Designing a minibinder for a Dysgonomonas DUF5017 protein

The target is a DUF5017 domain-containing protein from an unclassified Dysgonomonas: MRKLMSIILTLSLLSTLFGCDKNENATNLAYGFGCSVLDQNGNDLFDPASIGWIDTARIEIYHMINGEAIPYFKSMQYSSSMAFISKGYSFWRPDENITGSNLEMSVSVSWYLDNEGKSTTIIKWNEQEADTISILVERTANSYIGKKYWINGDENIDWINKGDYLVKIVKTRE

The starting design is a 68-residue minibinder: MKPVAKTAELEVNGKEFEVDVTAIEEDDGIVALINALLRDKKSGERPTPDDLKKIKKKAKEIAKELVQ

Folding the sequences together gives this model.
Amino acid sequence: MRKLMSIILTLSLLSTLFGCDKNENATNLAYGFGCSVLDQNGNDLFDPASIGWIDTARIEIYHMINGEAIPYFKSMQYSSSMAFISKGYSFWRPDENITGSNLEMSVSVSWYLDNEGKSTTIIKWNEQEADTISILVERTANSYIGKKYWINGDENIDWINKGDYLVKIVKTRE
Amino acid sequence: MKPVAKTAELEVNGKEFEVDVTAIEEDDGIVALINALLRDKKSGERPTPDDLKKIKKKAKEIAKELVQ
Repeated sequence: MRKLMSIILTLSLLSTLFGCDKNENATNLAYGFGCSVLDQNGNDLFDPASIGWIDTARIEIYHMINGEAIPYFKSMQYSSSMAFISKGYSFWRPDENITGSNLEMSVSVSWYLDNEGKSTTIIKWNEQEADTISILVERTANSYIGKKYWINGDENIDWINKGDYLVKIVKTRE
Repeated sequence: MKPVAKTAELEVNGKEFEVDVTAIEEDDGIVALINALLRDKKSGERPTPDDLKKIKKKAKEIAKELVQ
């Protein structure tokens, strides 16, 4: 993979001095996961006012590495320059001055690609609920791109084609 | 070969993004992985292609520092 990308870029440089502006081993990107979690009535389950809300402080992220579910803090070394240890997720509200906007969760997905090129991450919402996110990563000469997404084995997420980078997860509440 | 991560606040084109940068050290290079869901902290807008290009450049430099 890396050798093929390096060979292609090197040959390109030898062929034309003016046609190659991209750096070799250009990094990558963008395979990740962002979501809103709603009940069947559209209530934001990250909001403490919602029935059966998800306590965002108790969410746990696991990376699947070599068939084992590894907690985020063991999967990653986090830079000590921060005051708080990252838990592998963060939240964003579109406008903190407008109540009623759904919180958006950004997840640090697994860096480990299995034999099929899939990154698999488990989001444990609480003691009873978890979701498994798999991403098929396509490697190009200059990038790593998420091409297909699964939630609990169901391939039905097409936000790449819609330009909508936000997945909506619905959880039934009484 | 445990990857190293850092949360950085990056300013590009007058916008401010909170970016999780993961540095993955490989035999012949460094991969900088960034989170996919980025929004300007003030406006809530997603990055434009030019914003994203500049974010990726800064993330690559951060990743180099994380493994060095």

At the outset, the binder's N-terminal segment runs along target residues K74 to M82, pairing backbones with Q77 and S79, while its P3 rests on target M76 and W111. Further along, binder L33 meets target Y31, L37 meets target G34 and Y165, and R39 forms a salt bridge with target E104. All structures and binding effects here are predicted by computation, not measured. Each trial edits the working design, the best binder so far.

1. Q: What does E26L/D28Y do?

A: It ranks far worse than the start. Binder E26, in the second strand, only grazes target Y144, and D28, in the following loop, has no stable partner. With hydrophobic side chains replacing these acids, the binder cannot be placed reliably. The sparse original contacts do not explain so large a drop.

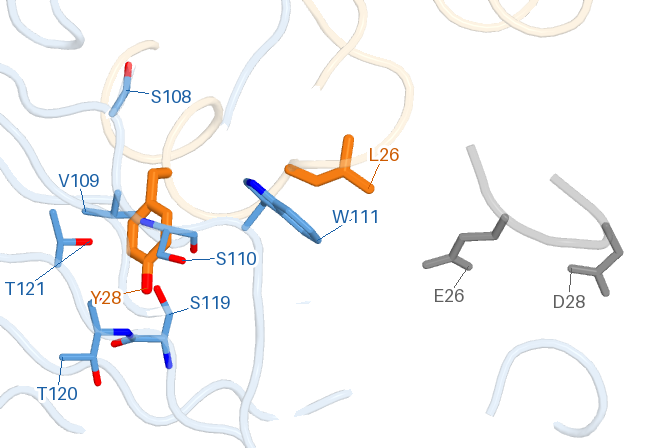
E26L/D28Y laid onto the earlier pose near target V109, S110 and W111, with old side chains gray, new ones orange and target residues blue. Each close-up shows one of several predicted models, with close polar atoms joined by dashes; a bond that most other predictions lack is treated as absent in the text.

2. Q: How does P3R/T22D fare?

A: Worse, again with no dependable pose. Binder P3 and the second strand's T22 both lie against target M76, and P3 also touches W111. Charged replacements probably suit this nonpolar patch poorly, though either edit could be responsible.

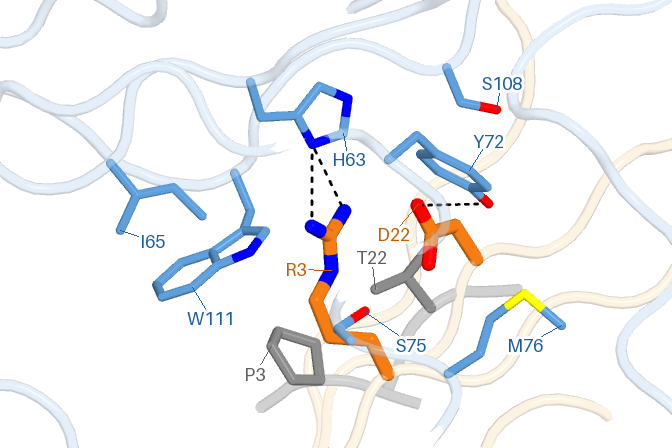
P3R/T22D with target M76, S108 and W111.

3. Q: What comes of K2T/I30G/I34G?

A: The variant ranks worse. Near the binder's N-terminus, T2 still touches target M76 and Q77 but lacks lysine's hydrogen bond to the K74 backbone. Both isoleucines make only faint target contact, yet glycines may loosen their strand, the binder's third. The pose shifts.

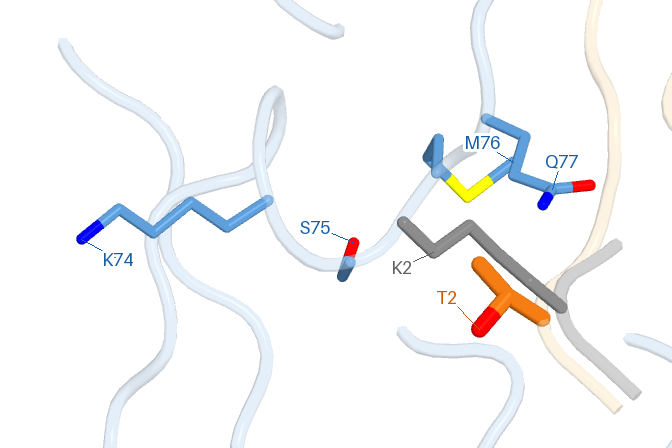
K2T beside target K74, S75, M76 and Q77.

4. Q: What happens with K6D/A36G?

A: It ranks better and becomes the working design. Binder position 6, in the first strand, only brushes the target before and after. In the loop, A36 sits against target G32, whereas G36 lightly touches G32, F33, S106 and V107. The binder repositions: its N35 gains contact with target S108 and a hydrogen bond to the V109 backbone, and its L37 backbone bonds to target S106. Losing the methyl may let the loop settle closer, but neither edit is tested alone.

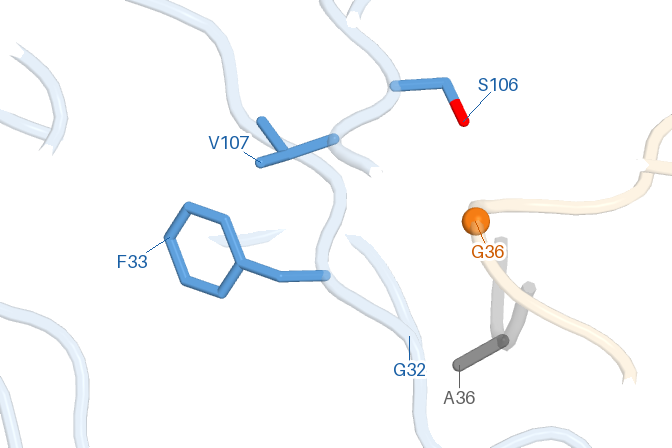
A36G near target G32, F33, S106 and V107, with the old binder laid onto the new pose.

5. Q: Where does A5S/I34N land?

A: It ranks worse. Binder S5 still pairs with the backbone of target Q77, but loses alanine's pairing with S79 and its contact with Y78. Binder N34 barely reaches target Y31, and in the altered pose N35 lets go of target S108 and V109. Polar side chains may be poor fits at these strand positions.

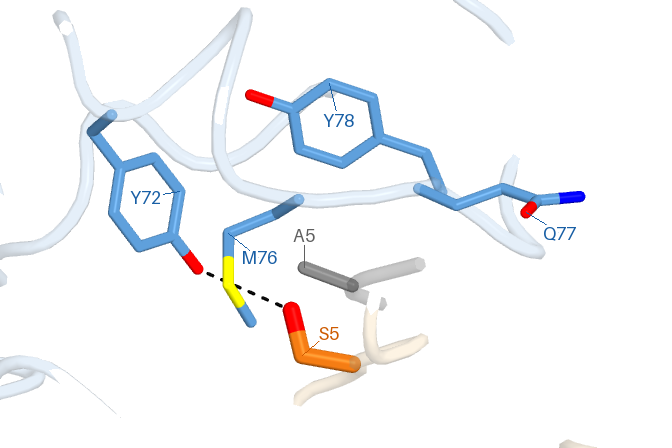
A5S with target M76, Q77 and Y78.

6. Q: What is the effect of I24A/D28V/R46E?

A: The ranking is worse. Binder A24 gains firmer contact with target W111, and V28 reaches target A26. However, reversing the charge at loop position 46 breaks the salt bridge to target D164, leaving contact with Y165. Repulsion between the acids could outweigh the new packing.

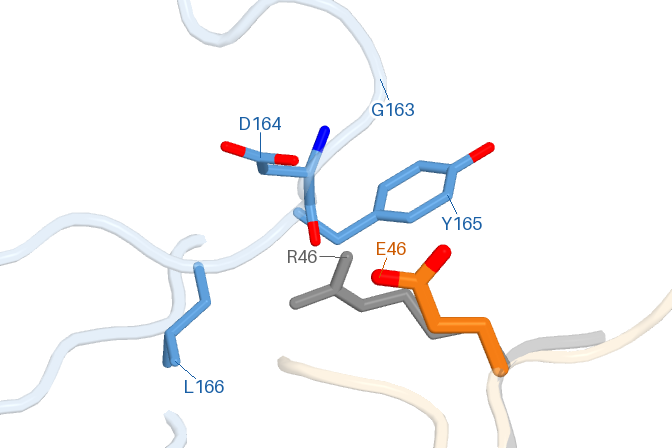
R46E near target D164 and Y165.

7. Q: How does V4I/K60E/V67F compare?

A: This one ranks better, and all three edits carry forward. In the binder's helix, K60 lies against target E24 and T27, while E60 instead hydrogen-bonds to target N142, whose amide suits a carboxylate. Binder I4 touches target Q77 as valine does, and position 67 stays clear of the target. K60E is the likeliest contributor, though it is not isolated.

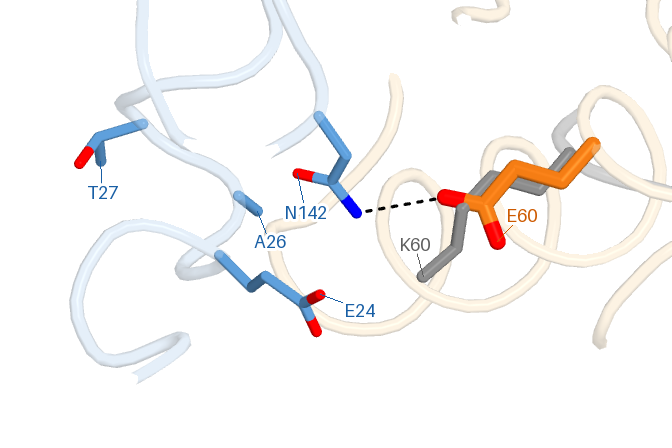
K60E with target E24, T27 and N142.

8. Q: What does P3Y do alone?

A: It ranks far worse. Tyrosine still touches target M76 and W111, but the backbone hydrogen bond to Q77 disappears, and neighboring binder K2 loses target K74 and Q77. Proline's compact, rigid ring may hold this segment in a shape that tyrosine cannot maintain.

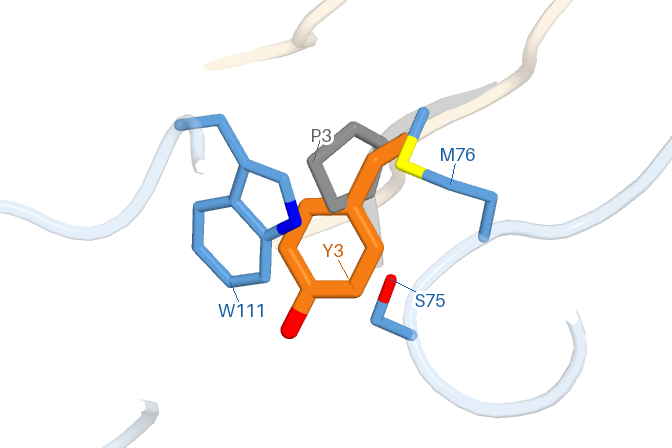
P3Y beside target S75, M76 and W111.

9. Q: And K56Q alone?

A: The design ranks better, so Q56 is kept. This helix position trades lysine's packing against target L29 for a hydrogen bond to the N142 backbone. Binder A32 now bonds through its backbone to target N142 and S143, and E60 packs against N142. The neutral amide seems to help draw this target loop against both helix and strand.

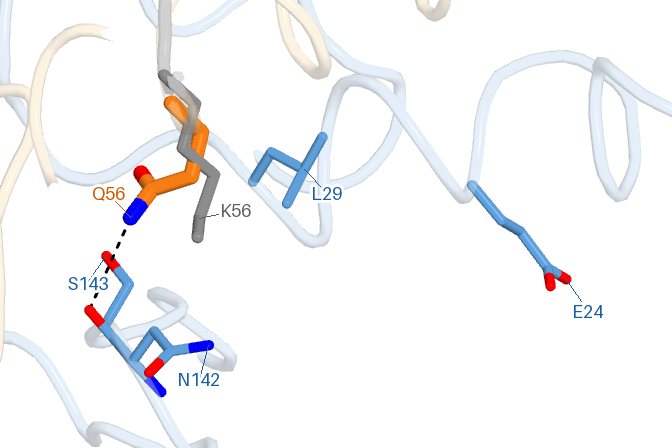
K56Q with target L29, N142 and S143.

10. Q: What follows from I34V/G36N/P49H?

A: A far worse ranking. Binder V34 lacks the backbone pairing that I34 makes with target Y31, N36 only skims the target, and H49 loses proline's faint touch on target A26 and L29. Binder I24 also leaves target Y144, and V31 leaves N142 and S143. A side chain at 36 may disturb the strand's seating, but the blame cannot be assigned.

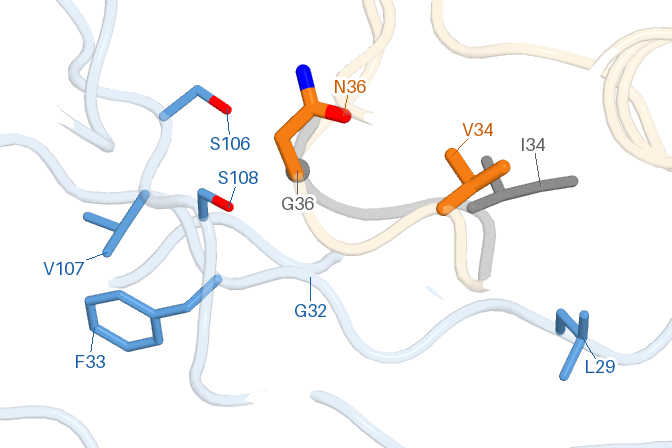
G36N/I34V near target G32, F33, S106 and V107.

11. Q: How does K2T/A5H turn out?

A: It ranks worse. Binder H5 keeps alanine's contacts, adds a hydrogen bond to target Y72 and reaches M82. T2 again lacks the bond to the target K74 backbone, presumably being too short. That loss, or strain from the bulkier histidine, may outweigh the additions.

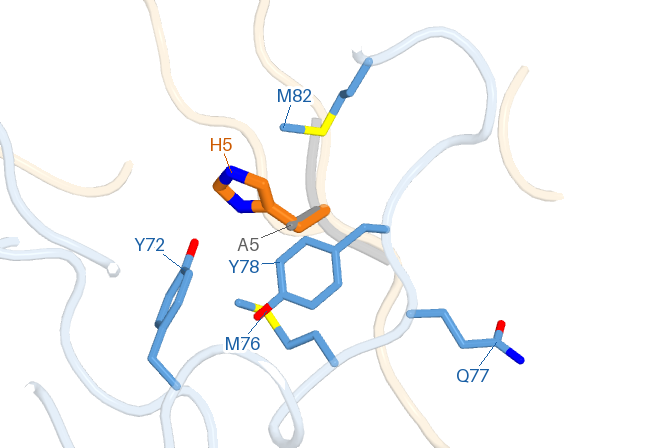
A5H with target Y72, M76, Y78 and M82.

12. Q: What about P3V/G36I?

A: This pair ranks far worse. Binder V3 retains proline's contacts, and I36 presses on target Y31 and G32. Yet the pose moves, separating binder K2 from target K74 and Q77, and I24 from target Y144. Bulk at 36 may push the binder aside, and K2's losses echo P3Y, suggesting that proline helps position its neighbor.

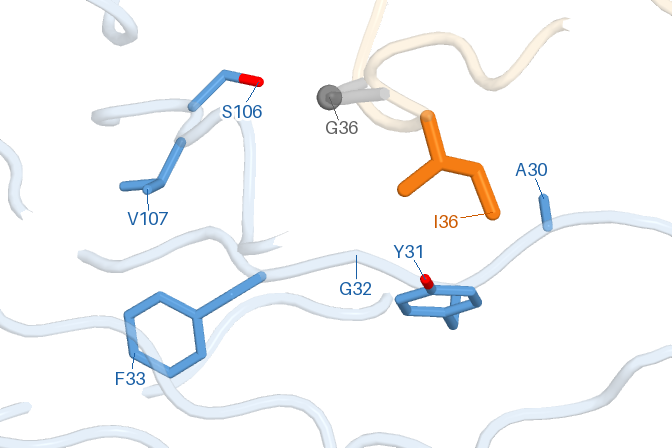
G36I beside target Y31, G32 and F33.

13. Q: What does A5G/V31F bring?

A: The result ranks far worse. Binder G5 keeps its backbone pairing but has no methyl to rest on target M76 and Y78. In the third strand, F31 keeps target N142 but exchanges S143 and Y144 for R139 and A141. Hydrogen bonds from binder K2, D6 and A32 also vanish. Added flexibility at 5 and bulk at 31 could each contribute.

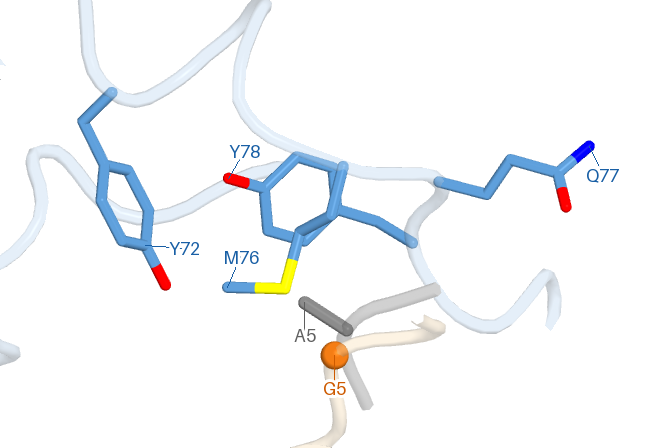
A5G with target M76, Q77 and Y78.

14. Q: How does D6E rank?

A: About the same, so the working design keeps D6. Either acid touches target S79 and hydrogen-bonds to S81. Glutamate adds a bond to S79, while binder I24 loses target Y144. The serine hydroxyls appear to accept a carboxylate at either length.

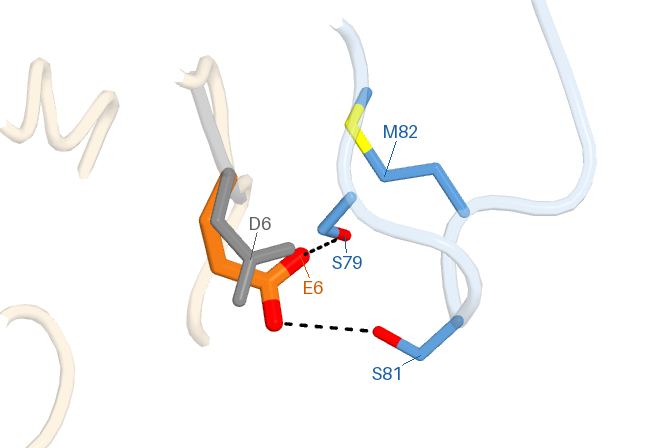
D6E near target S79, S81 and M82.

15. Q: What results from L33V/E60K?

A: It ranks far worse. Binder L33 reaches target Y31, W111, S143 and Y144, but the shorter valine keeps only Y31. Binder K60 leaves target N142 and merely brushes E24 to A26. As the pose shifts, binder I24 and V31 lose contacts around target N142 to Y144. Both edits plausibly loosen the hold on this region.

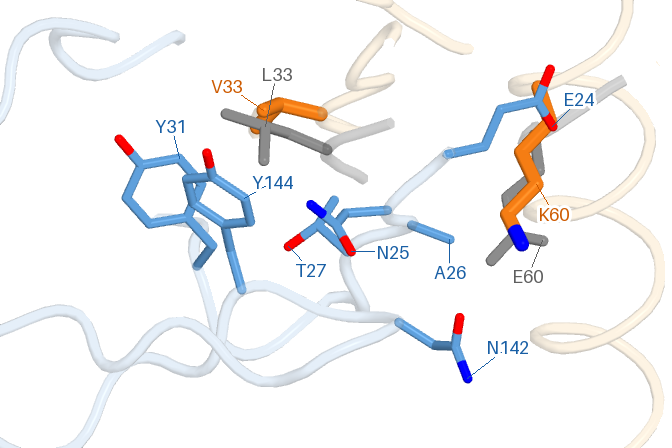
L33V/E60K with target E24, Y31, N142 and Y144.

The best design comes from trial 9 and carries V4I/K6D/A36G/K56Q/K60E/V67F. It ranks far better than the start, and its interface is predicted with confidence: MKPIADTAELEVNGKEFEVDVTAIEEDDGIVALINGLLRDKKSGERPTPDDLKKIQKKAEEIAKELFQ

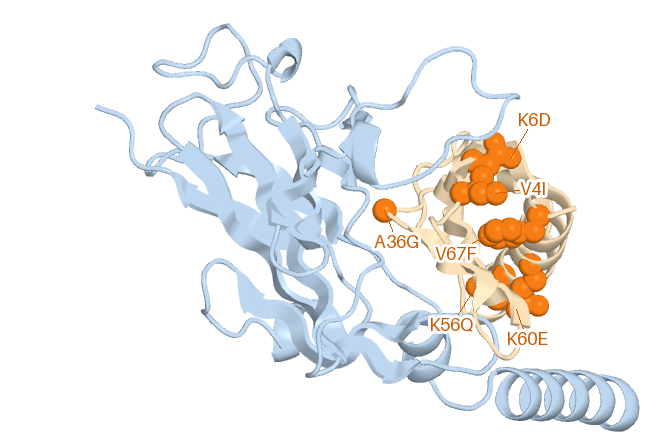
The whole final complex, with the target pale blue, the binder pale orange and side chains that differ from the start as orange spheres.

What does this target want from a binder? The clearest predicted preferences, each from a lone edit, are proline over tyrosine at binder position 3, against target M76 and W111, and glutamine over lysine at 56, bonding to target N142. Either acid serves at 6, beside target S79 and S81.

From combined edits, the predictions more tentatively favor lysine at binder position 2 to reach target K74, alanine at 5 against target M76 and Y78, and glycine at 36. They favor valine at 31 and glutamate at 60 by target N142, leucine at 33 among the target's aromatic rings, and isoleucine at 34. Binder E26 and D28 form salt bridges with target R139 in the final model, and R46 lies against target D164. Binder N35, L37 and R39 also carry the interface, though no trial edits them.

The predictions argue against placing charges on target M76, adding a side chain at binder position 36, or putting an acid opposite target D164. New local contacts tend not to help when the binder's N-terminal segment or third strand loses its hold.